Interviewer: How does a small protein grip an exposed strand edge, where backbone groups need hydrogen bonds and greasy side chains lie among charged ones? That is the problem on this phage XkdN-like protein from Eubacteriales.

The target is MEQNKEDVFKRFLAKAEKRAEEKKIHRTCLVRVPSMDERIRIRGLSKQEIAEVSEIDNTDDPYAGDKYSVYIATVEPDLKAVAKQMKEDGNIQEYTDVVDIFEIYEIRQMAEKIMELSGVSGKNKIEVIEESLKN

The starting minibinder is SELRERAKETAKEIEKVFNEELENGEAPNGEPPPGVEILDPESGEVTESDLEFYEEIYEEYSEYFSEEMREKAEELLERLRELLEELEAEQ

The two are predicted to dock like this:
């Protein structure tokens, strides 16, 4: 039986159009943060935001990129408002220092999830369809 | 302990079910529902707070679950509660 090329094209086009619409919306994740016993919501990053993270070069802080990504990606609670208050009170020097309220392992795991939500990494692998071995 | 390992396995299954159902769920206003994750603490122990987190999410998002998966999720949540109660009783 020959496959109908027009049907394959139409099916793929419909999926492509649906996928393009889905990518306009940032995916989010509800995260339990054990050290604070709190629930937060993080989002994926835009391509421009990913570039901003990758451009961070701070030899004094190996976690600066992770901290920046957590700072910009935390949408609930309003972490930027918390940072503003803490800076006004003299408790932090830079706005991204607010992220230090989390444990380092938590920052790392949140940053990893943010990259997954952004499509930079994924849990699923492309499956290779195996053929029978021949000699 | 065996109870601790069973609680961890149950919590992992809850997270898997929730993410699969939420990822595949229909968004009523065109926005996808969120994923779910518990950050992995150094202790590795599952706590009452972890269960409460899952229970809150289930209550909030259960309408995205198929009927079969709602039954499964409720069974898993009850099983985790029972395991945590048994762990507390061992004190």
């Amino acid at each position: 039986m020959e496959q109908n090329k027009e049907d394959v094209f139409k099916r793929f086009l419909a999926k492509a159009e649906k996928r393009a619409e889905e990518k306009k919306i940032h995916r989010t994740c509800l995260v339990r943060v054990p050290s604070m016993d709190e629930r937060i919501r993080i989002r994926g990053l835009s391509k421009q935001e990913i570039a901003e993270v990758s451009e961070i070069d701070n030899t004094d802080d190996p976690y600066a990129g992770d901290k920046y990504s957590v700072y910009i990606a935390t949408v609930e609670p309003d972490l930027k408002a918390v940072a503003k208050q803490m800076k006004e009170d003299g408790n932090i020097q830079e706005y991204t220092d607010v992220v230090d309220i989390f444990e380092i392992y938590e920052i790392r795991q949140m940053a990893e999830k943010i990259m997954e939500l952004s499509g930079v990494s994924g849990k699923n692998k492309i499956e290779v369809i195996e053929e029978s071995l021949k000699n | 302990s065996e109870l601790r390992e069973r609680a961890k396995e149950t919590a992992k299954e809850i997270e898997k079910v929730f993410n699969e159902e939420l990822e595949n769920g229909e968004a009523p206003n065109g926005e996808p529902p969120p994923g779910v994750e518990i950050l992995d603490p150094e202790s590795g122990e599952v706590t009452e707070s972890d269960l409460e987190f899952y229970e809150e999410i289930y209550e909030e998002y259960s309408e995205y679950f198929s009927e079969e998966m709602r039954e499964k999720a409720e069974e898993l949540l009850e099983r985790l509660r029972e395991l945590l109660e048994e762990l507390e009783a061992e004190q």

Designer: The binder pairs a short strand with that edge and lays a helix alongside. Every structure and binding change here is a computational prediction, not an observation.

Interviewer: Each step modifies the baseline, the best binder so far. What does Glu42Asp + Asp50Glu + Phe53Ala do?

Designer: Loop residue Glu42 touches target Tyr105. On the helix, Asp50 pairs with target Arg32, and Phe53 covers target Leu30, Val31, Arg32 and Arg39. The variant is predicted to bind much more weakly, with no reliable pose. Losing the ring is one plausible cause.

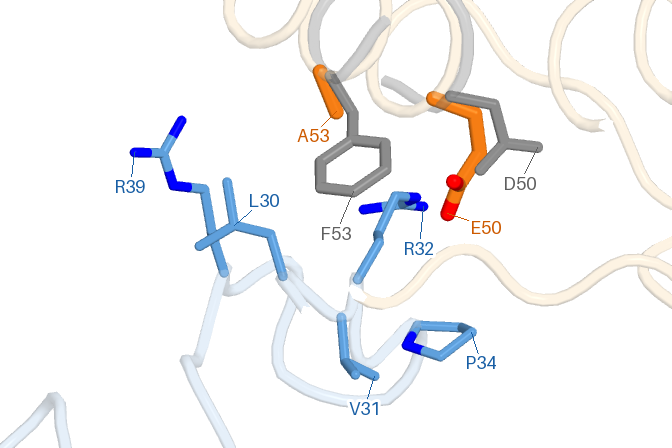
Phe53Ala and Asp50Glu overlaid on the baseline pose near Leu30, Arg32 and Arg39, with old side chains gray, new ones orange and target residues blue. Here and below, any dashes link polar atoms that lie close in one sampled model; the discussion ignores those that don't recur across predictions.

Interviewer: And Pro34Lys + Asp40Ile?

Designer: In the binder's loops, Pro34 rests on target Thr28, Cys29 and Leu30, while Asp40's backbone hydrogen-bonds to target Gln109. Predicted binding is far weaker, and the placement is uncertain. Either substitution could disturb the approach to the strand.

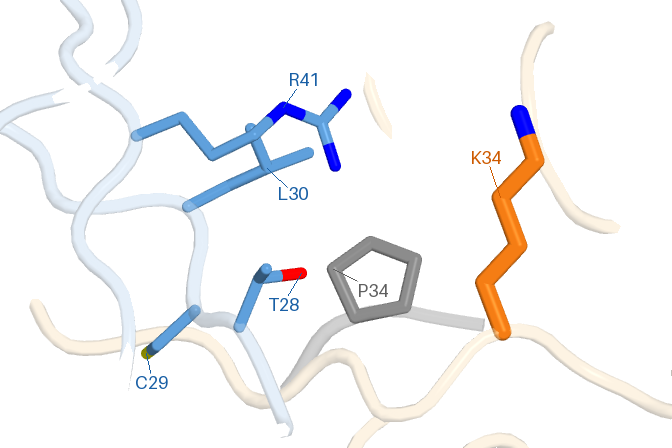
Pro34Lys overlaid on the baseline pose near target Thr28, Cys29 and Leu30.

Interviewer: What about Asp40Tyr + Phe53Asp?

Designer: These alter the residue bonded to target Gln109 and the helix's aromatic contact. The pair is predicted to bind much more weakly, without a convincing complex. Aspartate probably suits the nonpolar patch poorly, though tyrosine may contribute.

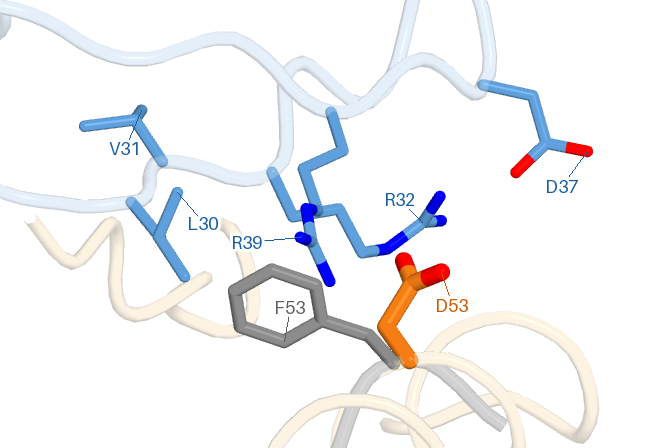
Phe53Asp overlaid on the baseline pose near target Leu30, Val31 and Arg32.

Interviewer: Take Glu37Leu + Leu39Lys + Glu56Met.

Designer: Glu37 pairs its backbone with the target strand and its charge with target Lys113. Leu39 nestles among target Val31, Val33, Pro34, Glu106, Gln109 and Met110, while Glu56 grazes target Arg39. Much weaker binding is predicted, with no dependable pose. Burying lysine in that largely nonpolar pocket could be costly.

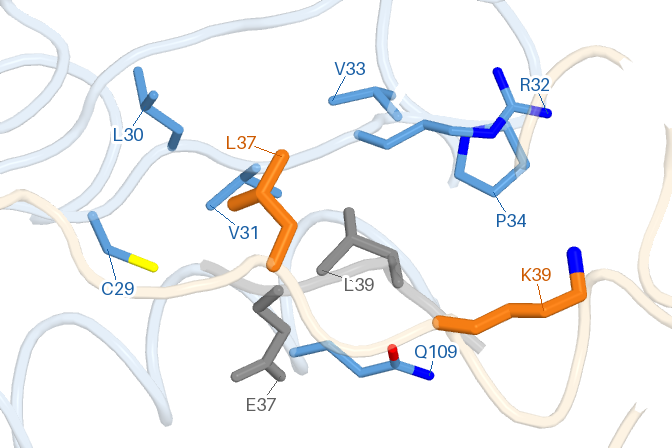
Leu39Lys and Glu37Leu overlaid on the baseline pose near target Val31, Val33 and Gln109.

Interviewer: How does Ile38Val + Pro41Gly fare?

Designer: Strand residue Ile38 lies against target Arg32, and loop residue Pro41 against target Pro34. This version is predicted to bind more tightly and becomes the baseline. Valine keeps its contact, while glycine only brushes target Pro34 and Tyr105. The loop may relax, but the contacts don't explain the gain.

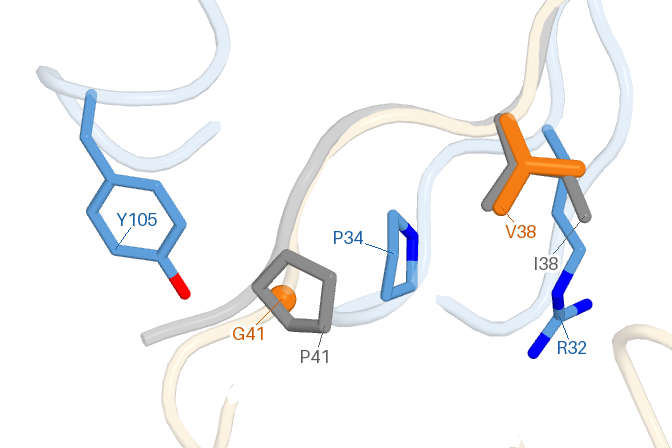
Pro41Gly and Ile38Val beside target Arg32, Pro34 and Tyr105.

Interviewer: And Pro34His + Phe53Ile?

Designer: Both original residues touch target Leu30, from the loop and helix respectively. The design is predicted to bind far more weakly and has no trustworthy pose. Staying hydrophobic at 53 may not suffice, or the loop may need proline.

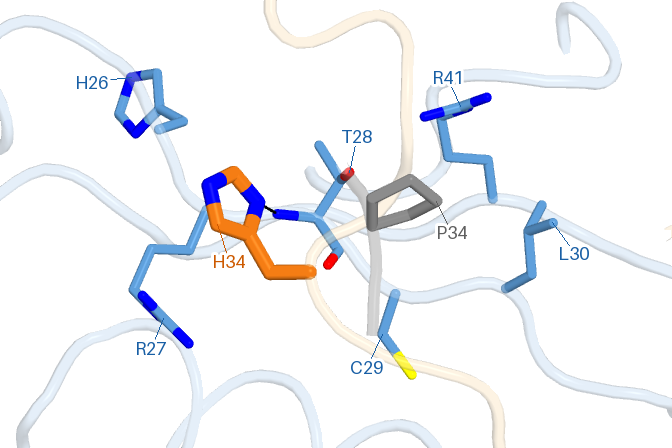
Pro34His beside target Thr28, Cys29 and Leu30.

Interviewer: What happens with Glu37Lys + Leu39Val + Glu42Asn?

Designer: Glu37 pairs with target Lys113, Leu39 fills the pocket, and Glu42 contacts target Tyr105. Predicted binding is much weaker, and no clear pose emerges. The new lysine could repel Lys113, and valine could leave a cavity.

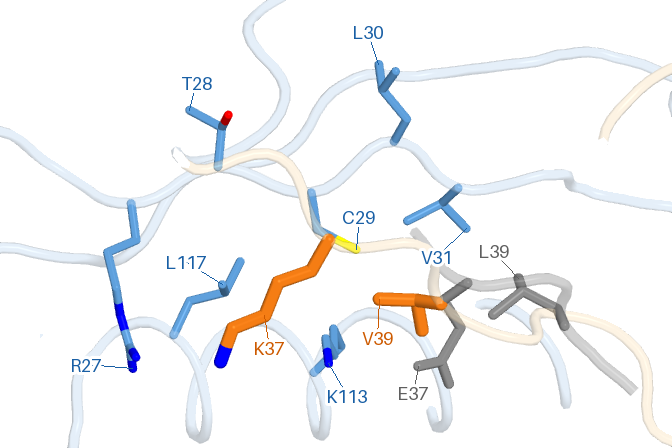
Leu39Val and Glu37Lys overlaid on the baseline pose near target Val31 and Lys113.

Interviewer: What about Gly35Gln alone?

Designer: Gly35 makes backbone hydrogen bonds with target Thr28 and Leu30. The variant is predicted to bind about as tightly, so the baseline stays. Glutamine keeps those bonds, touches target Cys29 and hydrogen-bonds to target Lys113. Restraining a flexible side chain may cancel that benefit.

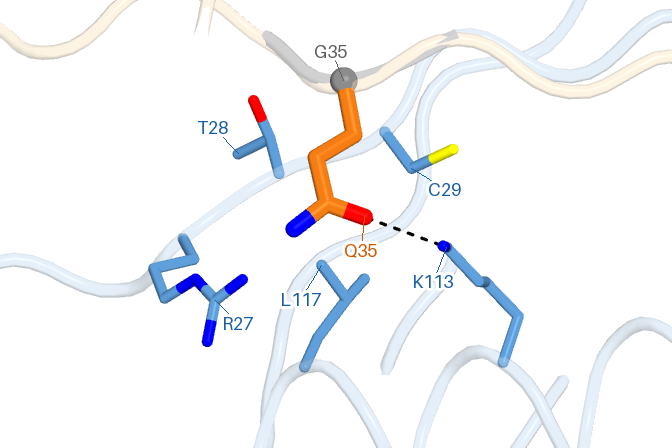
Gly35Gln beside target Cys29, Lys113 and Leu117.

Interviewer: And Gly35Gln + Glu37Ile + Ser49Lys?

Designer: Gly35 and Glu37 pair with the target strand, Glu37 also with target Lys113, and helix residue Ser49 skims target Arg32 and Asp37. This combination is predicted to bind more tightly, and all three carry forward. Ile37 gives up the salt bridge to pack on target Cys29 and Val31. Gln35 bonds to Lys113 and reaches target Leu117, while Lys49 forms a salt bridge with target Asp37. Glutamine alone changes little, so the gain probably needs one or both companions.

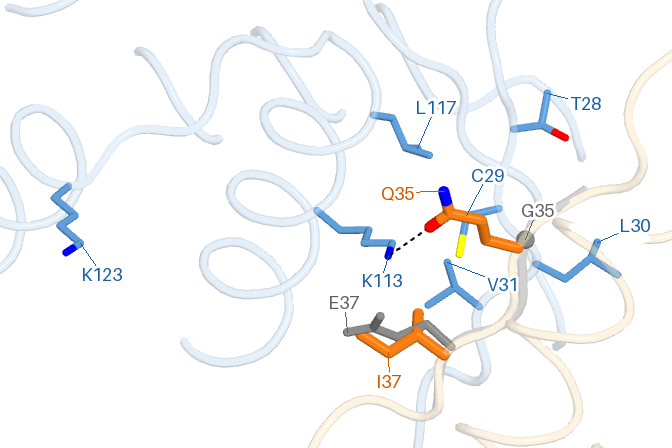
Glu37Ile and Gly35Gln beside target Cys29, Val31, Lys113 and Leu117.

Interviewer: What comes of Leu39Phe + Asp50Glu + Glu56Ile?

Designer: Leu39 occupies the pocket, Asp50 pairs with target Arg32, and Glu56 scarcely meets target Arg39. The result is predicted to bind much more weakly, with its position unresolved. The ring may be too bulky, though this step cannot isolate it.

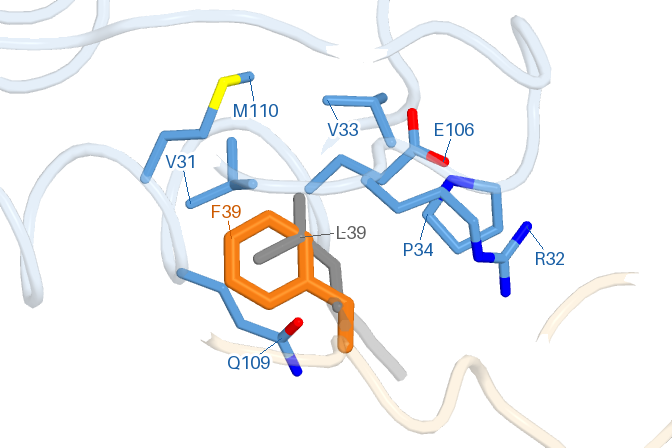
Leu39Phe beside target Val31, Val33 and Met110.

Interviewer: Consider Gln35Gly + Ile37Val + Leu39Met.

Designer: Gln35 and Ile37 cover target Cys29, Val31 and Leu117 between them, next to Leu39's pocket. Binding is predicted to be far weaker. Glycine loses its predecessor's side-chain contacts, and valine exchanges target Val31 for Lys113. Methionine touches the same pocket residues but loses the backbone bond to target Arg32. Thinner packing and poorer strand pairing may both matter.

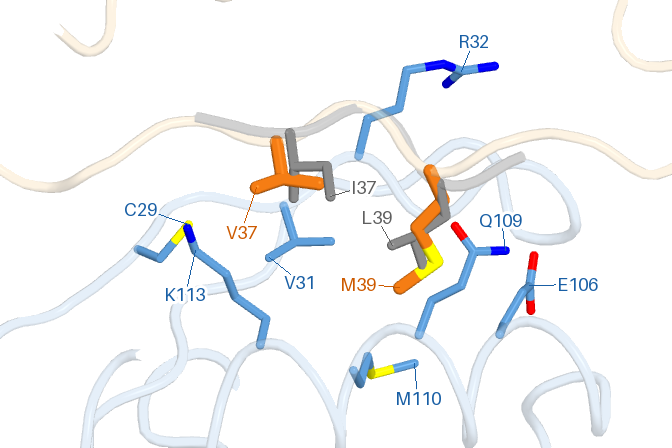
Leu39Met and Ile37Val beside target Cys29, Val31, Arg32 and Met110.

Interviewer: And Gly41Ser + Asp50Glu?

Designer: Gly41 lightly touches target Pro34 and Tyr105, and Asp50 pairs with target Arg32. Predicted binding is essentially unchanged, so neither is kept. Serine packs on Pro34, and glutamate preserves the salt bridge. That suggests Asp50Glu is not the main problem in the earlier combinations.

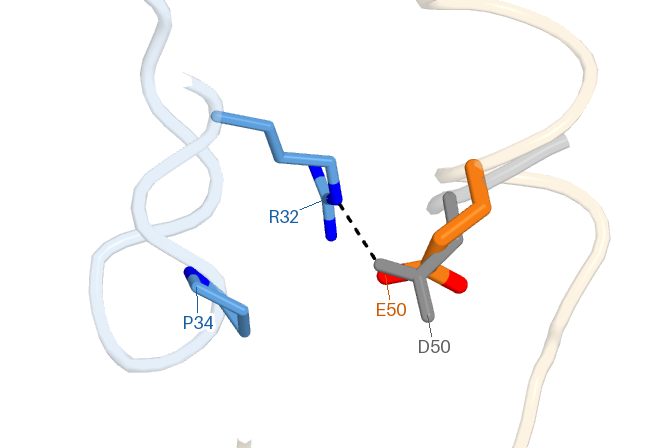
Asp50Glu beside target Arg32 and Pro34.

Interviewer: How about Gln35Val + Phe53Gln?

Designer: Gln35 contacts target Cys29, Lys113 and Leu117, while Phe53 lies across the target strand. The pair is predicted to bind much more weakly, with no credible pose. Valine cannot make the side-chain hydrogen bond, and glutamine lacks the ring's broad face, so either could be responsible.

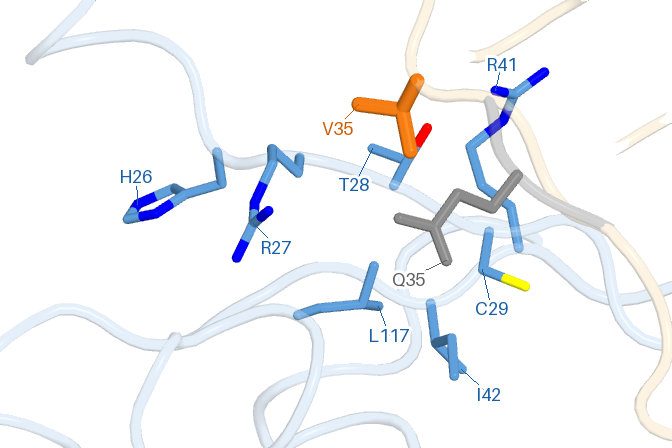
Gln35Val overlaid on the baseline pose near target Thr28, Cys29 and Leu117.

Interviewer: What does Glu31Asp + Asp50Leu do?

Designer: Loop residue Glu31 has no lasting target contact, whereas Asp50 pairs with target Arg32. This one is predicted to bind more weakly. Asp31 stays unengaged, and leucine hardly reaches the arginine. Binder Tyr61 gains a hydrogen bond to target Arg41, but Gln35, Glu42 and Lys49 lose some packing. Since glutamate appears tolerated at 50, the missing charge is the likely cause.

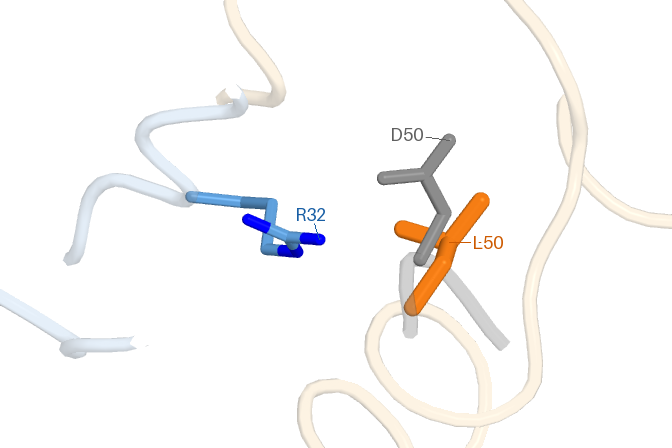
Asp50Leu beside target Arg32.

Interviewer: And Ile37Leu + Lys49Ala + Phe53Arg?

Designer: Ile37 packs on target Cys29 and Val31, Lys49 pairs with target Asp37, and Phe53 touches target Arg32 and Arg39. Far weaker binding is predicted, without a settled pose. Removing a salt bridge and putting arginine among arginines could both hurt.

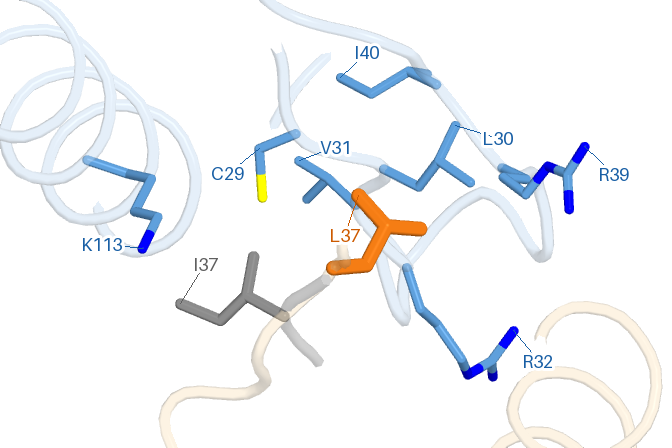
Ile37Leu overlaid on the baseline pose near target Cys29, Val31 and Lys113.

Interviewer: Take Val36Ile + Ile37Phe + Leu39Lys.

Designer: Val36 grazes target Cys29 and Leu30, while Ile37 and Leu39 flank target Val31. The variant is predicted to bind much more weakly, and its placement is unreliable. Charge in the pocket is again a suspect, as is crowding along the strand.

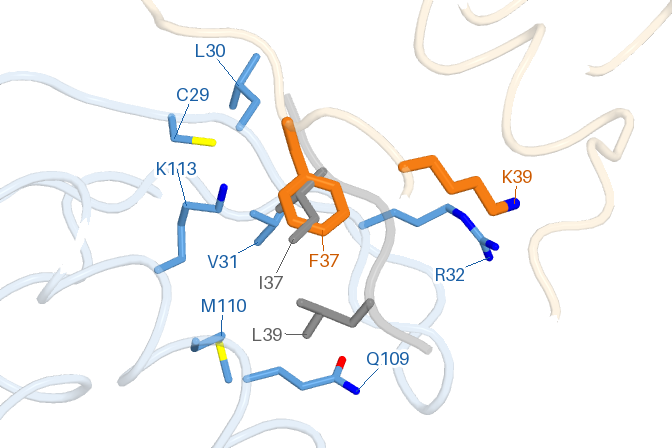
Ile37Phe and Leu39Lys beside target Cys29, Val31 and Met110.

Interviewer: What about Leu39Phe alone?

Designer: Leu39 fills the pocket and makes a backbone bond with target Arg32. This substitution is predicted to bind far more weakly. Phenylalanine keeps the bond but loses target Pro34 and Glu106. The pocket seems to select for shape as well as hydrophobicity, which could also account for the earlier combination containing this ring.

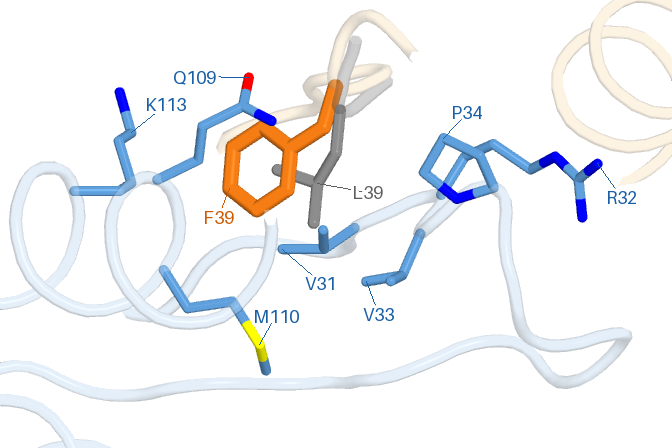
Leu39Phe beside target Val31, Val33, Pro34 and Met110.

Interviewer: And Pro33Leu?

Designer: Pro33 sits in the loop before the binder's strand, with no persistent target contact. The design is predicted to bind more tightly and becomes the baseline. Leucine makes no steady contact either, so any benefit is presumably indirect, perhaps through loop shape.

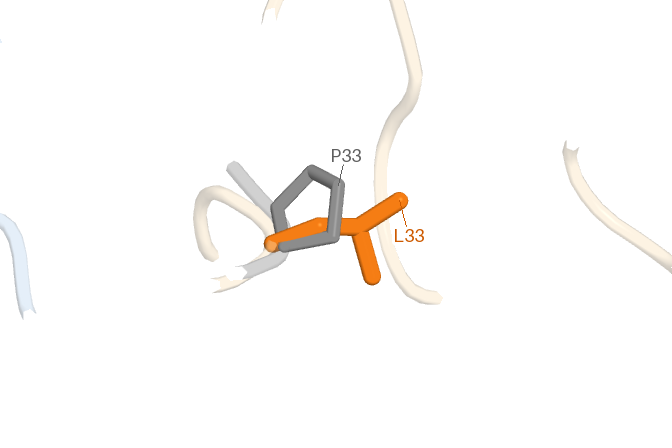
Pro33Leu, with no target residue near enough to be drawn.

Interviewer: Which design is best overall?

Designer: The one carrying Pro33Leu + Gly35Gln + Glu37Ile + Ile38Val + Pro41Gly + Ser49Lys. It is predicted to bind much more tightly than the start, with a confidently modelled interface.

Its sequence is SELRERAKETAKEIEKVFNEELENGEAPNGEPLPQVIVLDGESGEVTEKDLEFYEEIYEEYSEYFSEEMREKAEELLERLRELLEELEAEQ

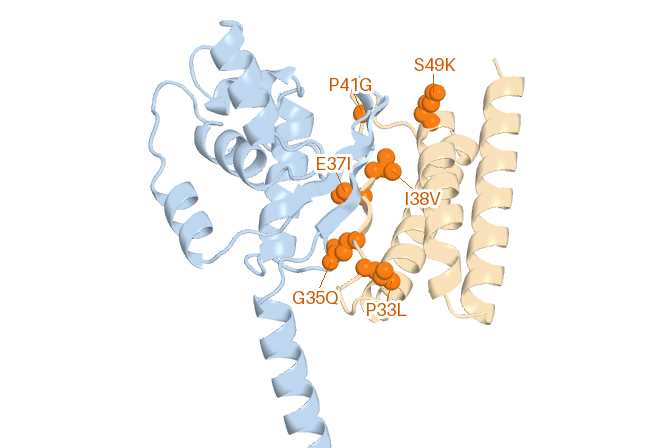
The final complex, with the target pale blue, the binder pale orange and substituted side chains as orange spheres.

Interviewer: What does this target want from a binder?

Designer: The predictions favor a strand whose backbone pairs with target Thr28, Leu30 and Arg32 through binder positions 35, 37 and 39. Leucine suits the pocket at 39, with isoleucine at 37 over target Cys29 and Val31, and glutamine at 35 reaching target Lys113. In the loops, they favor leucine at 33 and a small residue at 41, alongside Val38.

On the helix, they favor lysine at 49 for target Asp37 and an acid at 50 for target Arg32, while Glu56 and Glu60 pair with target Arg39. Binder Phe53 and Pro34 look worth keeping, although neither is changed alone. The predictions argue most clearly against phenylalanine at 39, and more tentatively against charge in that pocket, losing the ring at 53 or removing the acid at 50.